Researcher: The target is an AbiEi antitoxin from Polynucleobacter, a transcriptional regulator of a type IV toxin-antitoxin system: MVHMQSSKENILVMAAQKGILRARDLANLNLPRGELAKLVDDGRLLQLSRGLYTLPDRVPTEQSTLAEVAIKFPHSIFCLLTALQMHGLTTQSPHQVWLAVDVKARAPHMQYPPLKVVRFSGEALASGVQTKVIDDVVNICVTDIEKTIVDCFKYRNKIGIDIAIEALQEAWRSKRMSMDKVWEYAKICRVNNVMRPYLESLNG

The starting binder is a nanobody: QVQLQESGGGLVQPGGSLRLSCAASGDILSFALSGWYRQSPGKQRELVATIFGDGDTFHVYSVKGRFTISRENAKNAWYLQMNSLKPEDTGVYYCHAEDPDGENSWGQGTQVTVSS

The predicted pose of the binder on its target:
């Protein structure tokens, strides 16, 4: 039951529930948007960017940081170390958020978190993309397990071959990857020869 | 237990157009996202386009500018308008939905063939 409390209190409750509040979400719940500026002035909300708000004492999490990036850059695809972490295929805790974009796209930029941008075109960008909703309100694009691993071998000089091998071995051990998909994406990304000895060694 | 049914596939010449439809048995407003996948001959099933619960859309690069996903909430349906079709667009197209718990629903598939 919604209380007959002030609109400010209702907005703060919503911000606590969502983590990141979009100004447009207030209209969906019939809450007045004019109170947002007052709450920011009072120090009770923090404005992350135009139209995005959070509680000022919220402790950032990996997921809340990814949500902020996805809200700002909805056409970008989480990839490489960020996607590995999302899939549970690395023990690394990257301080940068890794994004794949089209070769012709403007480079995304944020003051925080720092971004690492890689570029693909054609099938190499389109293959293995998943769409998800996180925190019930944040739309994201991320590479699936197989494409993430293939990308890691493609960019092994940026992220390290050992990270790529570890991810491959873990996905295989945990029975979470399709070998047919890996071979297909490896051909598309032109890393099938690089990956062949590692793929063949998985069967012992 | 949501059922999804595709329609609108067929044979078309290169450069032609098709409009795929997906009808859902349940309330599509309850989905976190809805979309279209395709499986080309000899390839894996791949994402084509998504429409999210908030109405935002995503199209993979290979179809961006040629295909448009849309939704009609009153008819419990979403669509894929496919223009400027190429032979590489040939495949079985599946409608897809994901609920907030991450549970996926799939249609049976509709064949699209682009051939001269």
């Amino acid at each position: 039951m919604v209380h007959m409390q002030s609109s400010k209190e209702n907005i703060l409750v919503m911000a606590a529930q969502k983590g990141i509040l979009r100004a447009r979400d207030l209209a969906n719940l019939n809450l007045p948007r004019g109170e947002l500026a007052k709450l920011v002035d009072d120090g009770r909300l923090l404005q992350l960017s135009r139209g995005l708000y959070t509680l000022p004492d919220r402790v950032p999490t990996e997921q809340s940081t990814l949500a902020e990036v996805a809200i700002k850059f909805p056409h970008s695809i989480f990839c490489l170390l960020t996607a590995l972490q999302m899939h549970g295929l690395t023990t690394q805790s990257p301080h940068q958020v890794w994004l794949a974009v089209d070769v012709k796209a403007r480079a995304p930029h944020m003051q925080y978190p720092p971004l690492k941008v890689v570029r693909f075109s054609g099938e190499a960008l389109a293959s293995g993309v998943q769409t998800k909703v996180i925190d019930d309100v944040v739309n994201i694009c991320v590479t699936d397990i197989e494409k993430t691993i293939v990308d890691c071998f493609k960019y092994r000089n940026k992220i390290g071959i050992d990270i790529a091998i570890e991810a491959l071995q873990e996905a295989w051990r945990s029975k979470r990857m399709s070998m047919d998909k890996v071979w297909e994406y490896a051909k598309i990304c032109r890393v099938n020869n690089v990956m062949r000895p590692y793929l063949e060694s998985l069967n012992g | 237990q949501v059922q999804l049914q595709e329609s609108g596939g067929g044979l078309v010449q290169p450069g032609g157009s098709l409009r795929l439809s997906c009808a859902a048995s349940g309330d599509i407003l309850s989905f976190a996202l809805s979309g279209w996948y395709r499986q080309s001959p000899g390839k894996q099933r791949e994402l084509v386009a998504t429409i999210f619960g908030d109405g935002d859309t995503f199209h993979v690069y290979s179809v961006k500018g040629r295909f448009t996903i849309s939704r009609e909430n009153a008819k419990n349906a979403w669509y894929l308008q496919m223009n400027s079709l190429k032979p590489e667009d040939t495949g079985v197209y599946y409608c897809h939905a994901e609920d907030p718990d991450g549970e996926n629903s799939w249609g049976q598939g509709t064949q699209v063939t682009v051939s001269s």

Where does it sit?

Modeller: Its CDRs face target strands carrying V129, T131, K132, V133, N139 and C141. Its framework reaches neighbouring helices, around target E123, E184 and Y185. Nanobody numbering simply runs along the chain. All structures and binding effects here are computed, not measured.

Researcher: What does the substitution T57A in CDR2 do?

Modeller: Predicted binding is stronger. T57 has no steady target contact, whereas A57 hydrogen-bonds through its backbone to target H75, as does binder D56 in this model. The smaller side chain may let the loop settle against the target. This becomes the best design so far.

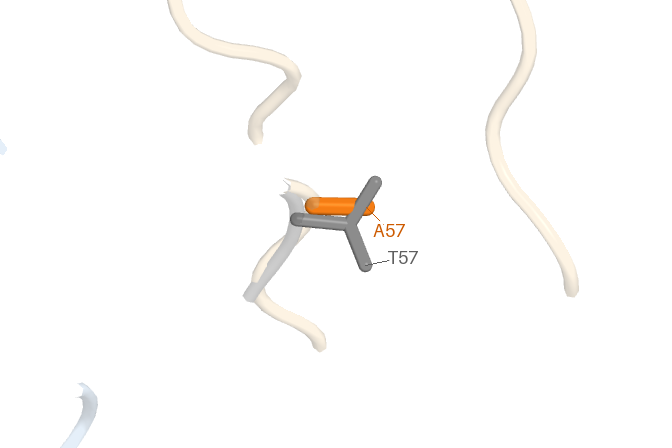
T57A, with no target residue near enough to draw; close-ups show the old side chain in gray, the new in orange and target residues in blue. Dashes in these pictures mark polar contacts in a single prediction; the text follows the consensus of the predictions, so the two can differ.

Researcher: And F58L, next door?

Modeller: That candidate is predicted to bind much worse. F58 lies against target H75, V129, T131 and C141, and leucine yields no reliable binding arrangement. It is still hydrophobic, but probably cannot cover this patch as the broad ring does. F58 stays.

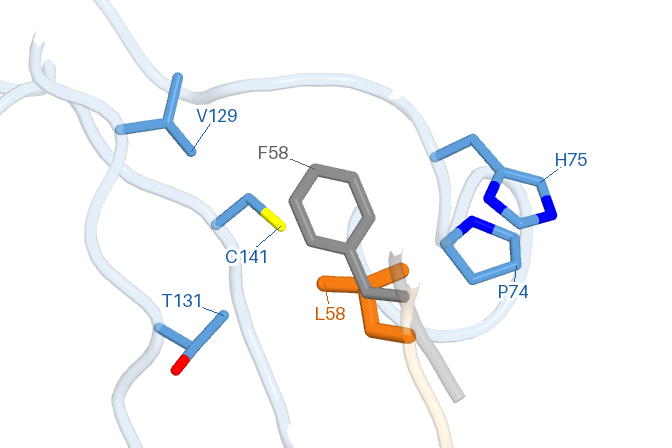
F58L with target P74, H75, V129, T131 and C141.

Researcher: What about A32I in CDR1?

Modeller: Predicted binding is far weaker. A32 touches target V133, and with isoleucine the nanobody has no dependable placement. A rigid, branched hydrophobic side chain may fit poorly here, so alanine is kept.

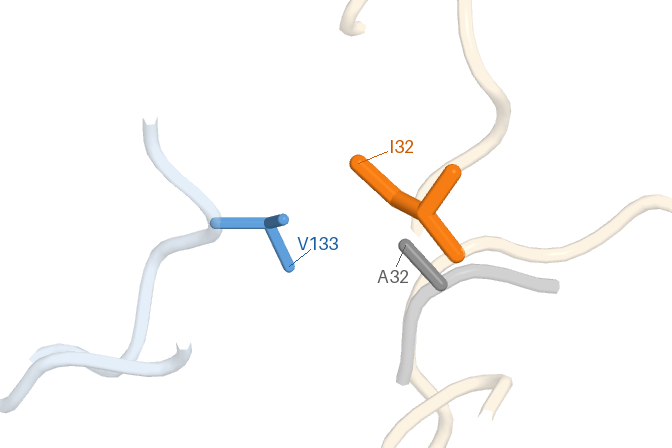
A32I with target V133.

Researcher: How does D101S in CDR3 fare?

Modeller: It is predicted to bind better, although neither residue touches the target steadily. Binder E98 regains a salt bridge to target K132 that the starting design also has. Removing a nearby negative charge may help E98 take up that position. The best design so far now carries T57A and D101S.

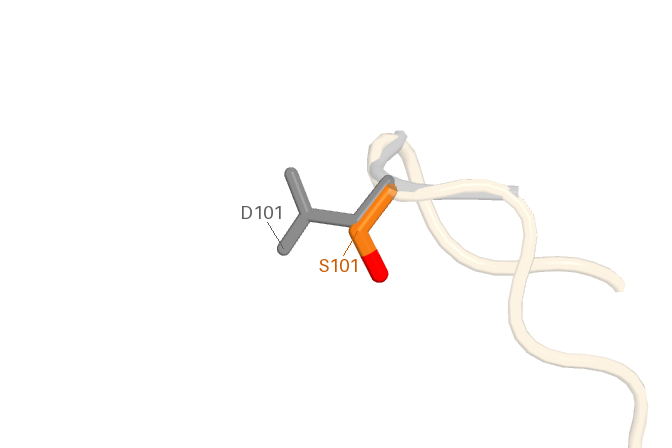
D101S, with no target residue close enough to show.

Researcher: What happens with F52V in CDR2?

Modeller: Predicted binding is much weaker. F52 spans target T131, V133 and N139, while the valine candidate finds no convincing pose. Valine is probably too short to reach across these strands, and it is not kept.

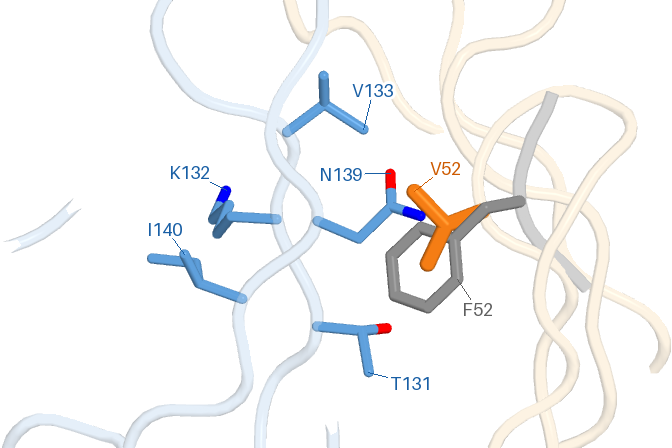
F52V laid onto the earlier design's pose, with target T131, K132, V133, N139 and I140.

Researcher: And L33S in CDR1?

Modeller: This candidate is predicted to bind far worse. L33 rests on target T131 and K132, both of which offer nonpolar carbon surface despite their polar groups. Small, polar serine presumably leaves that surface uncovered, and the complex becomes uncertain. L33 stays.

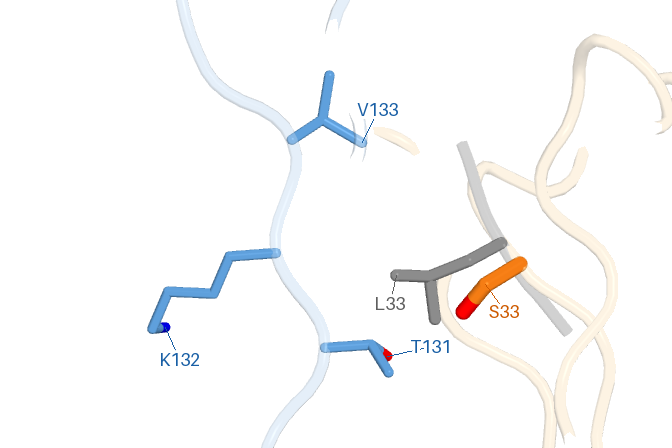
L33S with target T131, K132 and V133.

Researcher: What does F52Q give?

Modeller: Much weaker predicted binding, with no reliable pose. Glutamine is longer than valine and can hydrogen-bond, but neither replaces the ring's packing on target T131, V133 and N139. That suggests a need for a broad, flat, nonpolar face, and F52 remains.

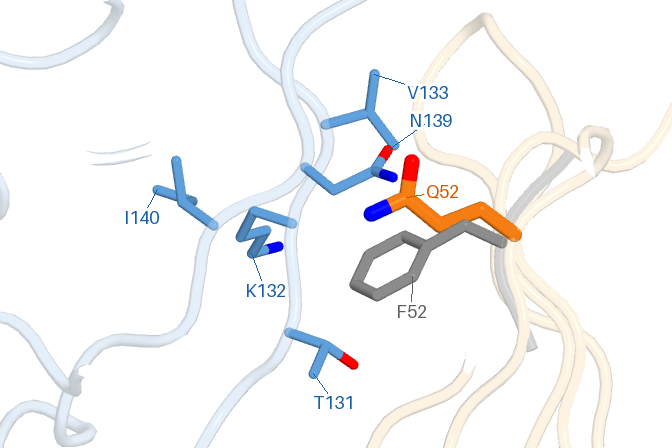
F52Q placed on the earlier design's pose, with target T131, K132, V133, N139 and I140.

Researcher: How about L33F?

Modeller: It is predicted to bind much worse. The nanobody adopts a different pose, with F33 against target K154 and Y155 instead of T131 and K132. Hydrophobicity alone seems insufficient, and the ring may be the wrong shape for the original spot. The substitution is dropped.

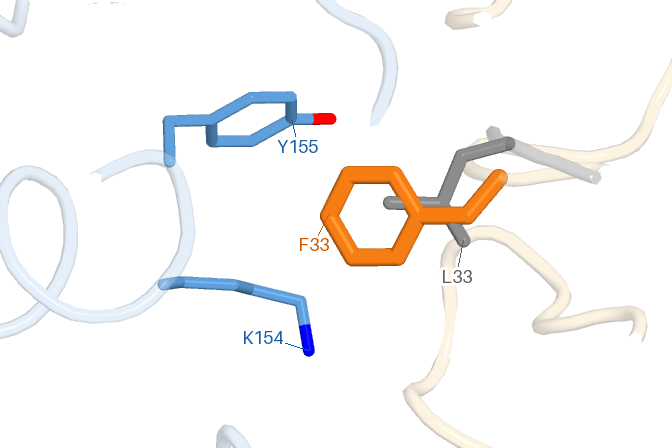
L33F, with the old binder laid onto the new pose beside target K154 and Y155.

Researcher: What does E98L do in CDR3?

Modeller: Predicted binding is far weaker. Leucine cannot replace the salt bridge from E98 to target K132, and no trustworthy pose emerges. The lysine's positive charge seems to favor an acidic partner, so E98 stays.

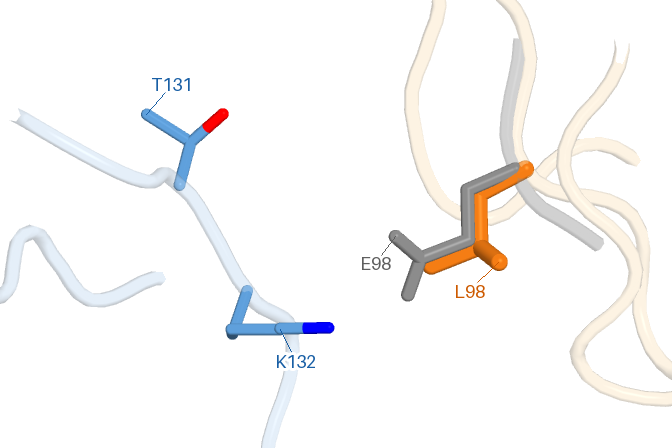
E98L laid onto the earlier design's pose, with target T131 and K132.

Researcher: And E98I?

Modeller: That candidate is also predicted to bind far worse and is discarded. The bridge to target K132 is gone, and the nanobody shifts so that I98 touches target N10. Both hydrophobic replacements remove the charge, which may help to orient the binder.

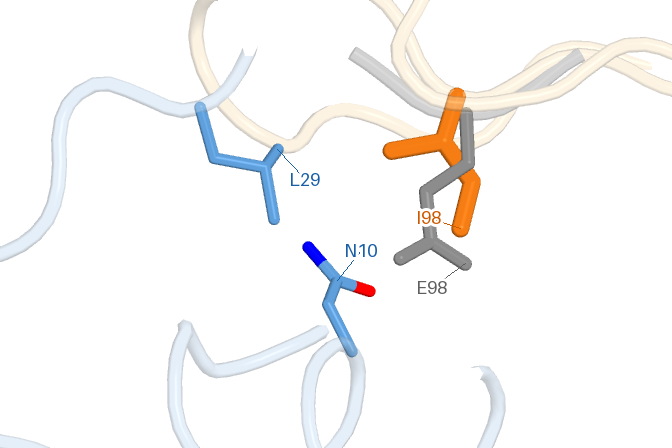
E98I, with the old binder placed on the new pose near target N10 and L29.

Researcher: What is the result of L33H?

Modeller: Predicted binding is much weaker, and leucine's packing on target T131 and K132 gives way to an uncertain complex. Taken with serine and phenylalanine, histidine suggests that this spot suits a medium-sized aliphatic side chain. Leucine is retained.

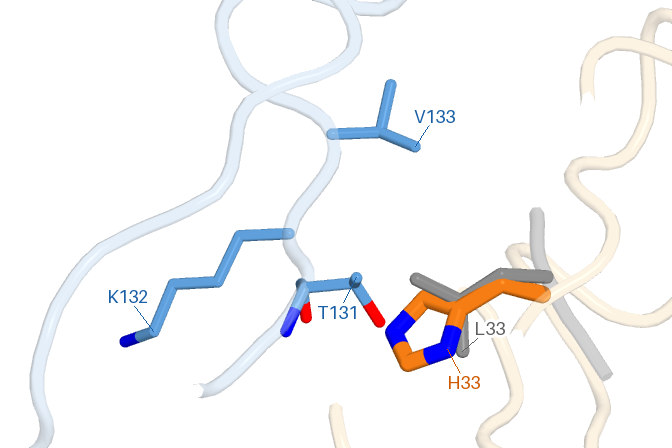
L33H with target T131, K132 and V133.

Researcher: How does A32F compare?

Modeller: It is predicted to bind much worse, so A32 remains. Alanine's small contact with target V133 does not grow into a larger one; instead there is no credible pose. Like isoleucine, phenylalanine may put inflexible hydrophobic bulk where it cannot be accommodated.

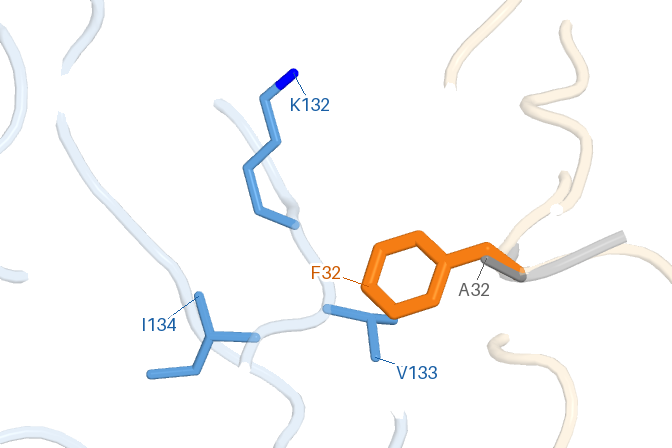
A32F laid onto the earlier design's pose, with target K132, V133 and I134.

Researcher: What about D54N in CDR2?

Modeller: Predicted binding is far weaker. D54 hydrogen-bonds to target N139. In the candidate's altered pose, N54 bonds to the backbone of target N28 and lies against N28 and L29. Asparagine has nearly the same shape, so the lost charge or changed hydrogen-bonding pattern is the likely cause. D54 is kept.

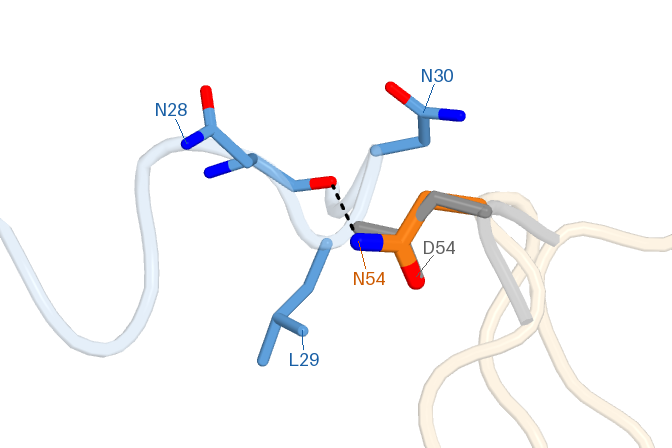
D54N, with the old binder laid onto the new pose beside target N28, L29 and N30.

Researcher: And F58L, now that D101S is in place?

Modeller: Again it is predicted to bind much worse. The ring's packing on target H75, V129, T131 and C141 has no dependable counterpart with leucine. D101S does not make up for the loss, and F58 stays.

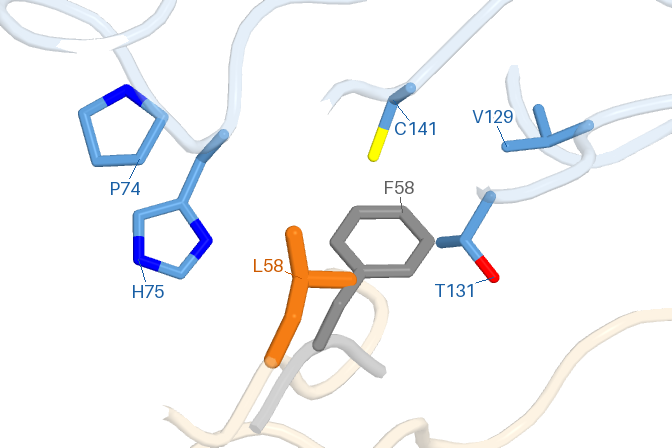
F58L alongside target P74, H75, V129, T131 and C141.

Researcher: What does A32R do?

Modeller: Predicted binding is about the same. R32 keeps the contact with target V133 and adds a salt bridge to D136. Elsewhere, binder Y61 loses its packing on target G122, and binder E98 its bridge to K132, so gains and losses may cancel. Size alone therefore does not explain the isoleucine and phenylalanine results; arginine's flexible chain can probably bend out of the way. The best design so far is unchanged.

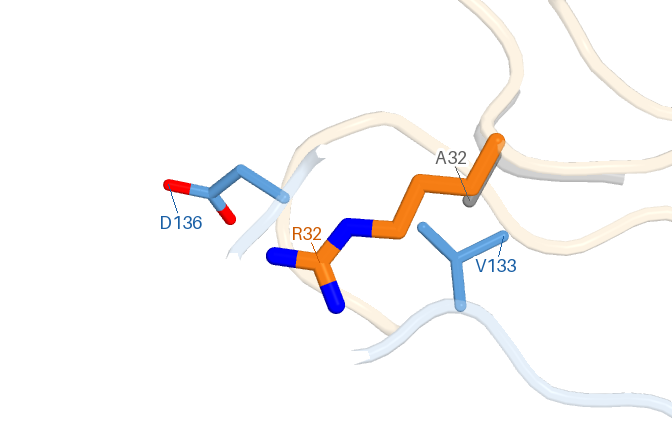
A32R with target V133 and D136.

Researcher: Which design comes out best overall?

Modeller: The one with T57A and D101S, which is predicted to bind far better than the start and has a confidently modelled interface: QVQLQESGGGLVQPGGSLRLSCAASGDILSFALSGWYRQSPGKQRELVATIFGDGDAFHVYSVKGRFTISRENAKNAWYLQMNSLKPEDTGVYYCHAEDPSGENSWGQGTQVTVSS

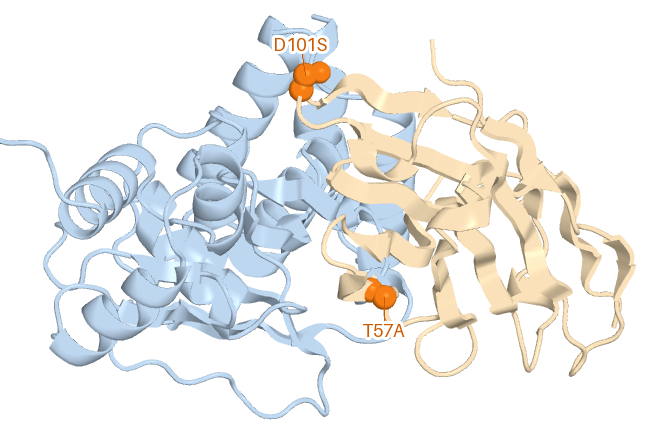
The whole final complex, with the target in pale blue, the binder in pale orange and the side chains that differ from the start as orange spheres.

Researcher: So what does this target want from a binder?

Modeller: The predictions favor close packing over the strands around target T131. That means aromatic rings at binder positions 52 and 58 and leucine at 33, with alanine at 32 beside target V133, where arginine is tolerated. They favor acidic side chains at 54 and 98, facing target N139 and K132, although the A32R candidate holds level without the K132 bridge. Alanine at 57 and serine at 101 seem to help through backbone or neighbouring contacts.

The framework also contributes contacts: binder K43 pairs with target E123, Q44 meets E184, E46 bonds to G128 and Y185, and Y61 bonds to D102. No candidate varies these positions, so their preferences are unknown.

The predictions argue against replacing either phenylalanine with a smaller side chain, putting a polar or aromatic residue at 33, adding rigid hydrophobic bulk at 32, or neutralising 54 or 98.